# Reading a nanobody interface on a Bacillota ferredoxin

The target is a ferredoxin from Bacillota.

Target sequence: MKMNRNEMEALYAFGCPNLKATVERLRMVAALAPDPAAKKLFYMLSVKLSAEGVERWYRCFYRKLRVLKDRREGCYDETDED

Starting nanobody, numbered sequentially rather than by an antibody scheme: QVQLQESGGGLVQPGGSLRLSCAASGDFSRVIIVGWYRQAPGHQRELVAVKYVFLPPYYTESVKGRFTISRDNARKMVYLQMNSLKPEDTAVYYCNARSFGPDPDSPELYEYWGQGTQVTVSS

This is the structural model for those sequences.
Amino acid sequence: MKMNRNEMEALYAFGCPNLKATVERLRMVAALAPDPAAKKLFYMLSVKLSAEGVERWYRCFYRKLRVLKDRREGCYDETDED
Amino acid sequence: QVQLQESGGGLVQPGGSLRLSCAASGDFSRVIIVGWYRQAPGHQRELVAVKYVFLPPYYTESVKGRFTISRDNARKMVYLQMNSLKPEDTAVYYCNARSFGPDPDSPELYEYWGQGTQVTVSS
Repeated sequence: MKMNRNEMEALYAFGCPNLKATVERLRMVAALAPDPAAKKLFYMLSVKLSAEGVERWYRCFYRKLRVLKDRREGCYDETDED
Repeated sequence: QVQLQESGGGLVQPGGSLRLSCAASGDFSRVIIVGWYRQAPGHQRELVAVKYVFLPPYYTESVKGRFTISRDNARKMVYLQMNSLKPEDTAVYYCNARSFGPDPDSPELYEYWGQGTQVTVSS
């Protein structure tokens, strides 16, 4: 599955390690978005993440994304899972 | 867990300017959406402006080009700069914030409102 910059930003901002919770979060923020382009972005991302097979790699992908973006933001790493 | 307090409202002449402030207390770092809403007597509360953390602000059509929402994370503040004010902008203005909870695996999105600040535009 291929993600563009806006989808990666949305995952970093709204997502979490749990795929089902991330889909729910994205659907909630899509419902709240007044801007049609933002609404489409969040909703379509939730659809992409609901595709078959995503659950097999999502948690690792999300954690890698978090590490990369947190380091670029100047955050210090700590154990963020158990 | 987030408390919001508005200030900066008042009486202003048409064409004038006001800057609304919204001070947040509590865990502002998890706030991913901030916004301003307004409610005039006899009307439903309506969206004025909203800012998602990585997207440009969105404004309702009637305020585009006149109002600017901004967010200062260091000071835990949300602002609404209102220029070229019109009588139809008269309303109680409410600060709004939405945040995810502390549980990183939870889908819960919490909503917080301020008490409102009155803006009156009349000659």

All structures and binding outcomes here come from computation, not from measurement.

## CDR1 and CDR2 against the target's helices and loop

Trial 1 combines Ile33Ser and Tyr52Ser, and it scores below the starting design, which remains the parent sequence. In CDR2, Tyr52 packs against target Ala33 and Phe42 and hydrogen-bonds to the backbone of Val29 and Ala33. In CDR1, Ile33 only grazes target Val29 and Leu32. Neither serine keeps a steady contact, probably because serine is too short and polar for this nonpolar surface.

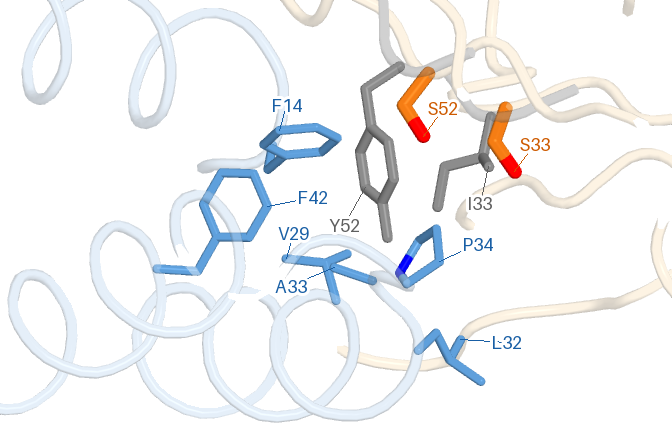
Tyr52Ser and Ile33Ser near target Val29, Leu32, Ala33 and Phe42, with old side chains in gray, new ones in orange and target residues in blue. These views use one predicted model apiece and draw its polar contacts as dashes; the text follows the consensus of the predictions, so the two can differ.

In trial 2, Tyr58Asp sends computed binding sharply down. Tyr58 of CDR2 rests against the target loop residues Pro34 and Asp35, whereas the variant cannot be placed reliably on the target. Aromatic rings stack well on proline, and aspartate would likely both lose that packing and repel target Asp35.

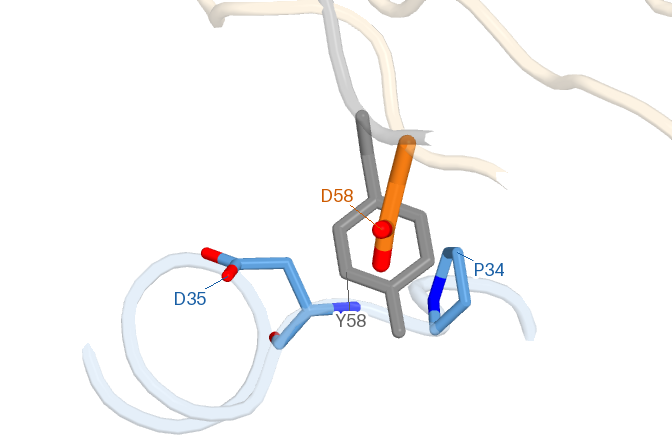
Tyr58Asp beside target Pro34 and Asp35.

Trial 3 pairs Ile33Phe with Phe54Ala and scores below the parent sequence. Phe54 of CDR2 spans target Glu9, Ala10, Ala13, Phe14, Leu41 and Phe42, while alanine reaches only Glu9. The larger Phe33 settles against target Val29, Leu32 and Ala33, and binder Tyr52 gains some packing but loses its hydrogen bond to target Ala33. Either change could be responsible for the decline.

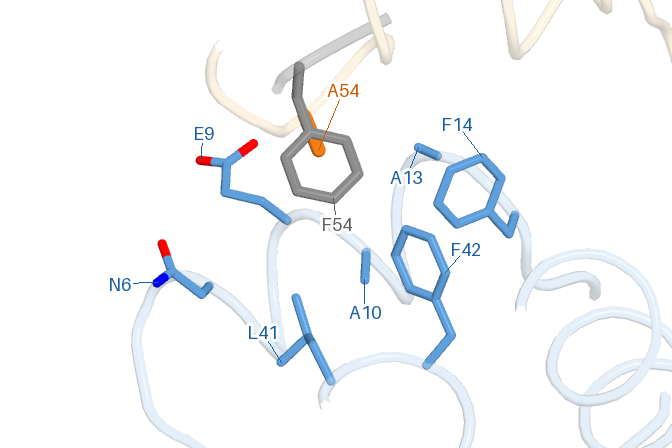
Phe54Ala with target Glu9, Ala10, Ala13, Phe14, Leu41 and Phe42.

## CDR3 and the flanking CDR2 contacts

Trial 4 makes the single change Pro107Ala, and computed binding goes up, so this becomes the parent sequence. Both residues at this CDR3 position lie against target Ala21 and Glu24, leaving the gain unexplained by contacts. Removing the proline ring may let the loop sit more comfortably.

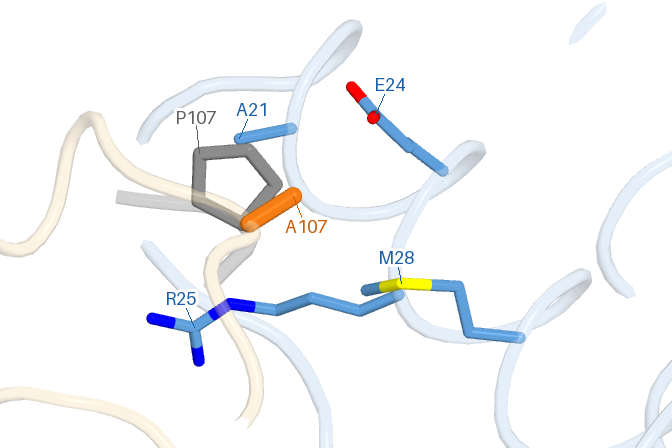
Pro107Ala near target Ala21, Glu24, Arg25 and Met28.

With Phe54Gly and Ala107Thr, trial 5 scores about level with the parent sequence and is not kept. Thr107 meets target Ala21 and Glu24 just as alanine does. Gly54 has no lasting contact, and binder Val53 and Phe100 both leave target Phe14. The contacts do not explain why so much lost packing costs so little, but they warn against calling Phe54 indispensable.

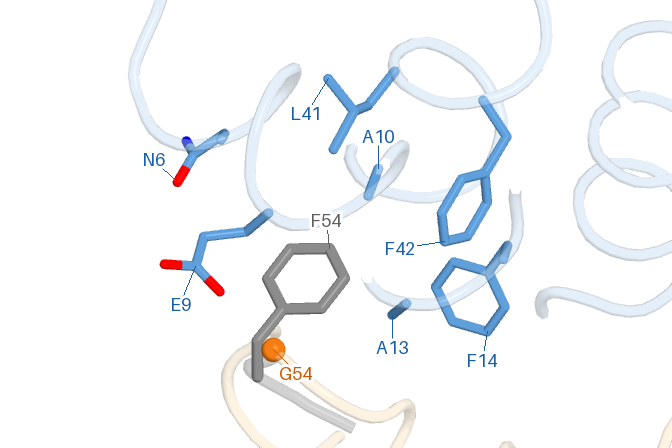
Phe54Gly with target Glu9, Ala10, Ala13, Phe14, Leu41 and Phe42.

Tyr58Lys and Pro104Trp, in trial 6, score far below the parent sequence. No dependable complex emerges to compare with the packing of Tyr58 on target Pro34 and Asp35, or of CDR3's Pro104 on target Pro17. Lysine could in principle pair with Asp35, but it lacks a flat ring, and tryptophan may crowd the CDR3 turn.

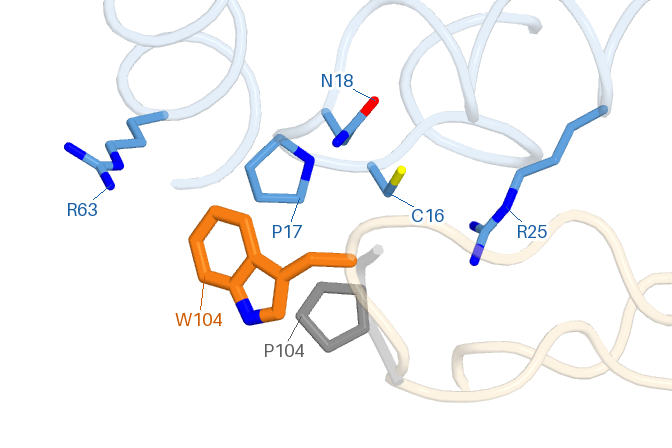
Pro104Trp near target Cys16, Pro17, Asn18 and Arg25.

Trial 7 introduces Tyr58Met and Ser106Asp, and computed binding drops steeply. The binder's placement is again uncertain. In the parent sequence, Ser106 of CDR3 hydrogen-bonds through its backbone to target Arg25, and aspartate might disturb that geometry. Methionine is hydrophobic but not aromatic, so the shared failure of the Tyr58 replacements suggests that target Pro34 favors a ring.

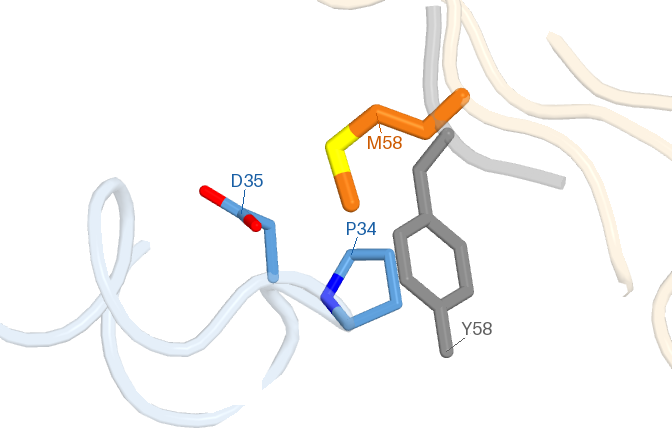
Tyr58Met beside target Pro34 and Asp35.

Leu109Lys, alone in trial 8, scores far below the parent sequence. Leu109 of CDR3 covers target Met28, and with lysine the model finds no convincing way to bind. A charged group is probably a poor substitute for a branched hydrocarbon against methionine, even with target Glu24 nearby.

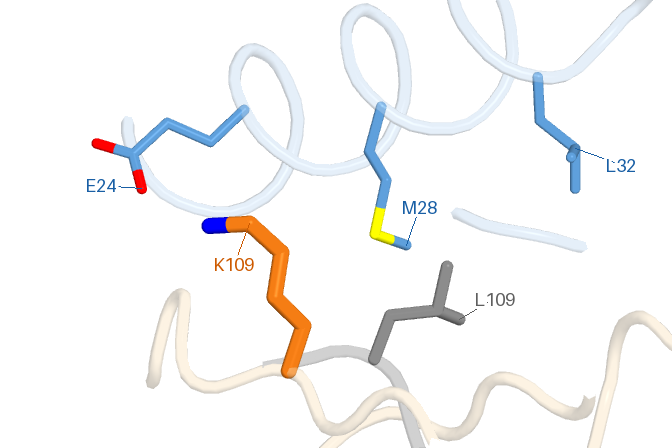
Leu109Lys near target Glu24, Met28 and Leu32.

## Around target Phe14 and Arg25

Trial 9 joins Ile32Pro in CDR1 with Gly101Ser in CDR3 and scores above the parent sequence, so both are carried forward. Pro32 keeps isoleucine's contact with target Phe14. Where Gly101 only brushes target Arg25, Ser101 forms a backbone hydrogen bond to it. Binder Ile33 also gains packing on target Phe14, and Phe100 on target Met28.

There are costs too: binder Tyr52 loses its bond to target Val29, Val53 leaves target Phe14, and Arg30 approaches the like-charged target Arg66. Proline and serine both restrict the backbone more than the residues they replace, which may help shape the loops, but their contributions cannot be separated.

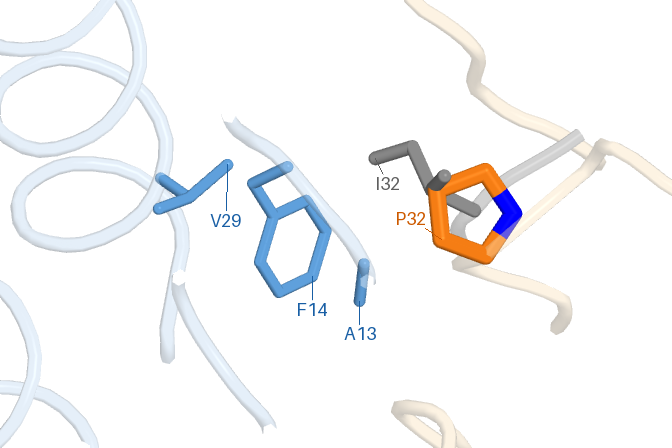
Ile32Pro near target Ala13, Phe14 and Val29.

In trial 10, Phe54Tyr and Ser106Thr bring computed binding far down. Tyr54 keeps target Glu9 and Ala13 but trades Ala10, Leu41 and Phe42 for Tyr12 and Glu73, perhaps because its hydroxyl prefers more polar surroundings. Thr106 retains the backbone bond to target Arg25, while binder Phe100 loses target Phe14.

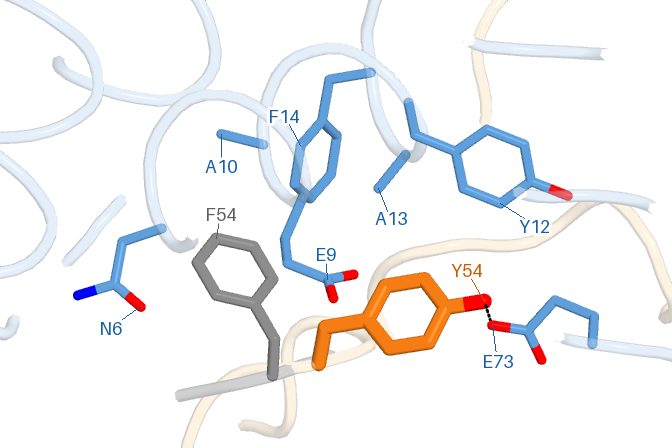
Phe54Tyr with target Glu9, Ala10, Tyr12, Ala13 and Glu73.

Trial 11, with Phe54Thr and Phe100Tyr, scores well below the parent sequence, a large loss. Thr54 touches only target Glu9. In CDR3, Phe100 lies across target Phe14, Arg25, Met28 and Val29, whereas tyrosine gives up Met28 and Val29 and hydrogen-bonds to the backbone of Arg25. The new bond seemingly cannot repay the nonpolar packing lost at the two sites.

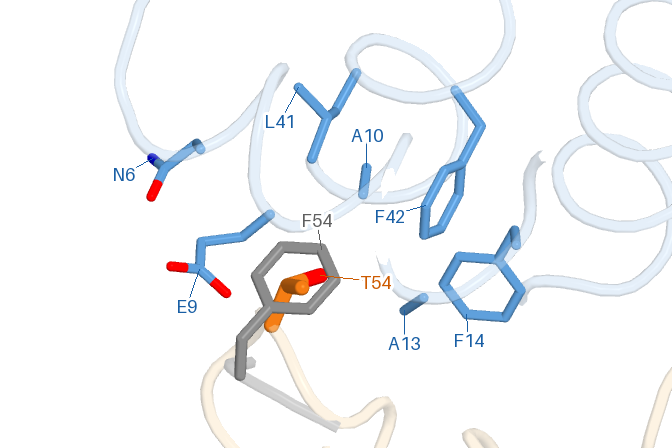
Phe54Thr with target Glu9, Ala10, Ala13, Leu41 and Phe42.

Arg30Glu and Asp103Leu leave computed binding essentially unchanged in trial 12, and neither is kept. Glu30 in CDR1 removes the like-charge encounter with target Arg66 but finds no stable partner. Leu103 in CDR3 preserves aspartate's bond to target Arg25, which needs only the binder's backbone, although binder Asp105 loses its hydrogen bond to target Asn18.

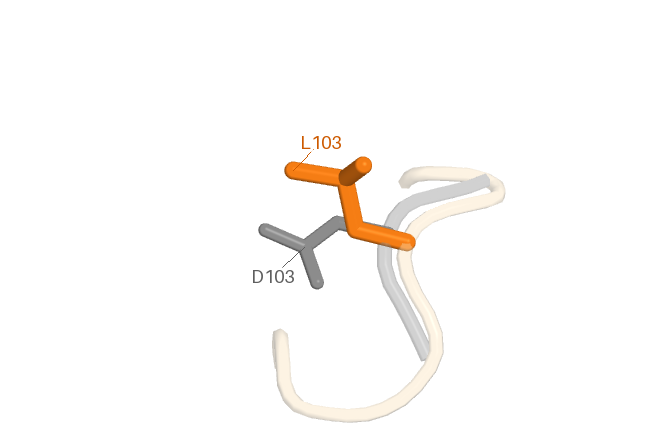
Asp103Leu, with no target residue close enough to be drawn.

Trial 13 combines Phe54Leu with Ser106Ile and scores far below the parent sequence. Leucine is nonpolar, yet it reaches only target Glu9 and Ala10. Ile106 keeps the backbone bond to target Arg25, but binder Leu109 comes away from target Met28. Position 106 may need a small side chain, though it is never changed alone.

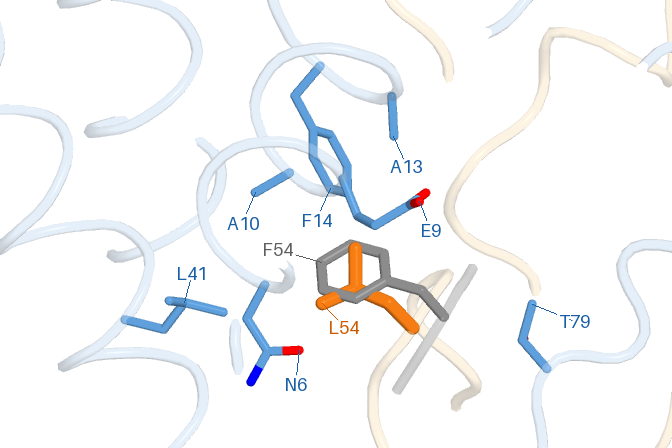
Phe54Leu with target Glu9, Ala10, Ala13, Phe14 and Leu41.

## The nonpolar patch and its rim

Pro32Gln and Leu55Tyr, in trial 14, score about the same as the parent sequence, which stays in place. Gln32 still meets target Phe14 and adds a hydrogen bond to the backbone of Ala13. In CDR2, Leu55 packs on target Phe42, while tyrosine instead lies against Ala38 and Leu41 and hydrogen-bonds to Asp35 and the backbone of Ala38. Such bonds may gain little because they replace bonds to water.

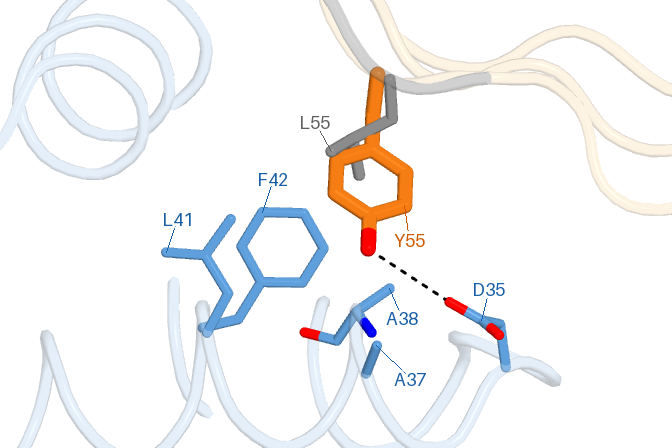
Leu55Tyr near target Asp35, Ala38, Leu41 and Phe42.

Trial 15 makes Tyr52Ile and Phe54Arg, and computed binding goes down by a wide margin. Ile52 keeps tyrosine's packing on target Phe14 and Phe42 but loses Ala33. Arg54 forms salt bridges with target Glu9 and Glu73 and touches Tyr12, leaving Ala10, Ala13, Leu41 and Phe42. These charge pairs do not rescue the design, possibly because arginine settles away from the nonpolar patch.

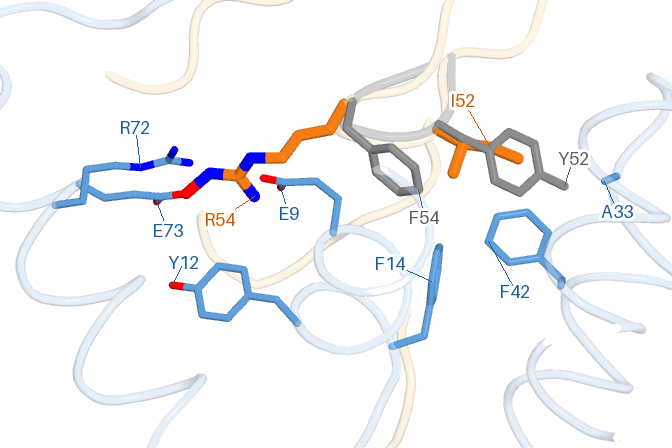
Phe54Arg and Tyr52Ile with target Glu9, Tyr12, Phe14, Ala33, Phe42 and Glu73.

With Pro32Asn and Phe100Met, trial 16 scores below the parent sequence. Asn32 keeps target Phe14 and bonds to the backbone of Ala13, much as glutamine does. Met100 holds target Phe14 and Arg25 but loses Met28 and Val29. Since a similar amide at position 32 appears in a neutral trial, the missing ring is the likelier cause.

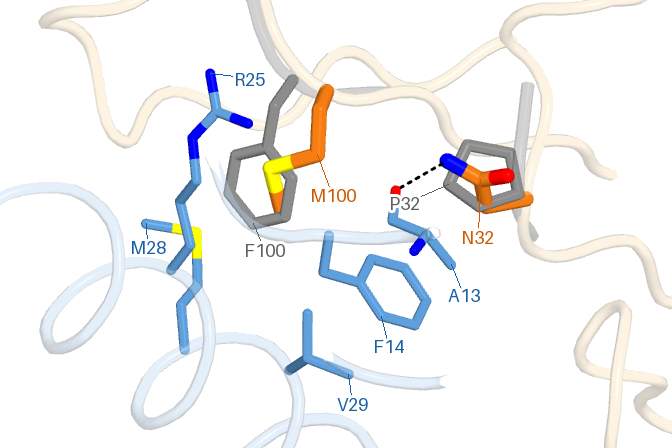
Phe100Met and Pro32Asn near target Ala13, Phe14, Arg25, Met28 and Val29.

Computed binding falls heavily in trial 17, which carries Phe100Trp and Ala107Leu. Both larger residues keep their predecessors' partners, but their CDR3 neighbors suffer. Arg98 leaves target Leu32, Leu109 leaves target Met28, and Ser101 loses its bond to target Arg25. The added bulk may be wedging the loop away from the helix.

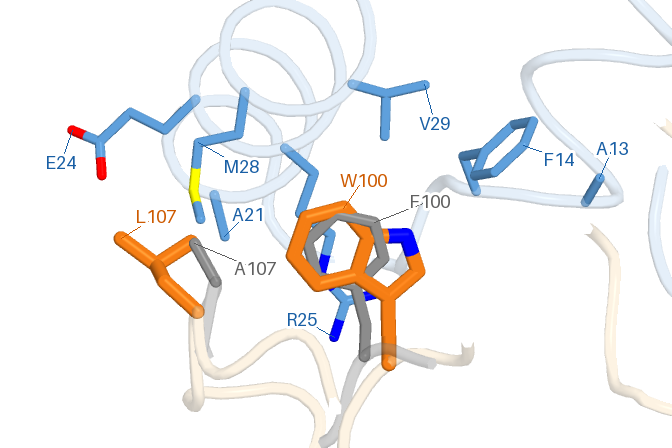
Phe100Trp and Ala107Leu with target Phe14, Ala21, Glu24, Arg25, Met28 and Val29.

Trial 18 pairs Tyr52Ile with Arg98Lys and scores above the parent sequence, so both are kept. Ile52 matches tyrosine's packing on target Phe14, Ala33 and Phe42, and Lys98 in CDR3 lies against target Leu32 as arginine does. The unchanged contacts do not account for the gain. The result does suggest that position 52 needs no hydroxyl, and that Phe54Arg is the harmful change in trial 15.

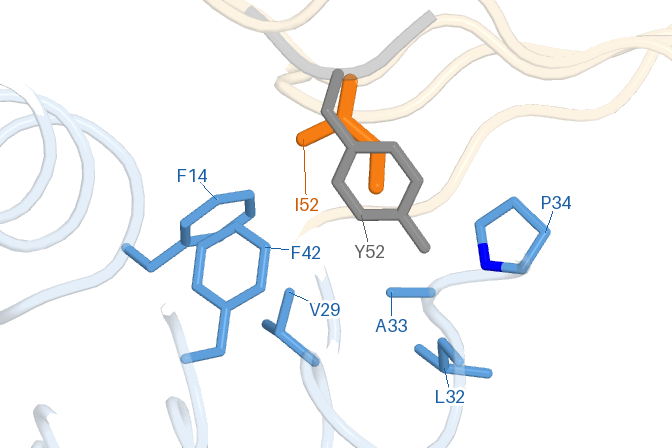
Tyr52Ile near target Phe14, Val29, Ala33 and Phe42.

## The assembled interface

The best design is that of trial 18, carrying Ile32Pro, Tyr52Ile, Arg98Lys, Gly101Ser and Pro107Ala. It scores far above the starting nanobody, and its interface is predicted with confidence.

Final sequence: QVQLQESGGGLVQPGGSLRLSCAASGDFSRVPIVGWYRQAPGHQRELVAVKIVFLPPYYTESVKGRFTISRDNARKMVYLQMNSLKPEDTAVYYCNAKSFSPDPDSAELYEYWGQGTQVTVSS

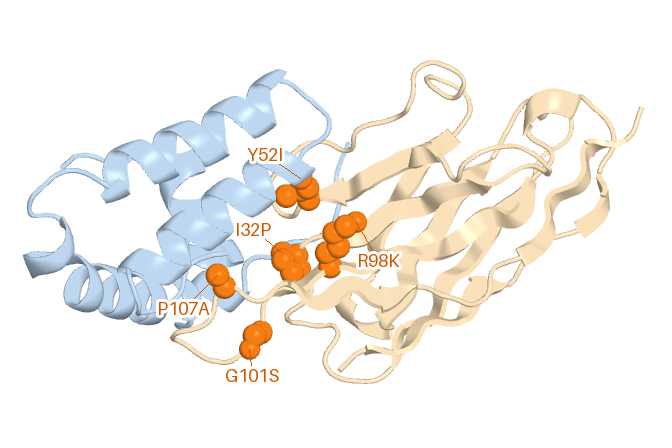
The whole final complex, with the target in pale blue, the binder in pale orange and side chains that differ from the start as orange spheres.

The predictions favor close nonpolar packing, with binder Pro32, Ile33, Ile52 and Phe100 gathered around target Phe14. Position 52 does well with isoleucine, which also covers target Ala33 and Phe42. Position 100 favors phenylalanine, which reaches target Met28 and Val29 without displacing its neighbors. The clearest preferences, seen in single changes, are Tyr58 over aspartate at target Pro34, Leu109 over lysine at target Met28, and Ala107 over proline at target Ala21 and Glu24. Phenylalanine is the safest choice at position 54, against target Ala10, Leu41 and Phe42, although the neutral glycine trial leaves its importance uncertain.

On the polar side, the predictions favor a CDR3 shape that presents the backbone of positions 101, 103 and 106 to target Arg25, with small side chains at 101, 106 and 107. They argue against replacing Tyr58, putting a charge at 109, crowding CDR3, or trading nonpolar packing for hydrogen bonds and salt bridges at the rim.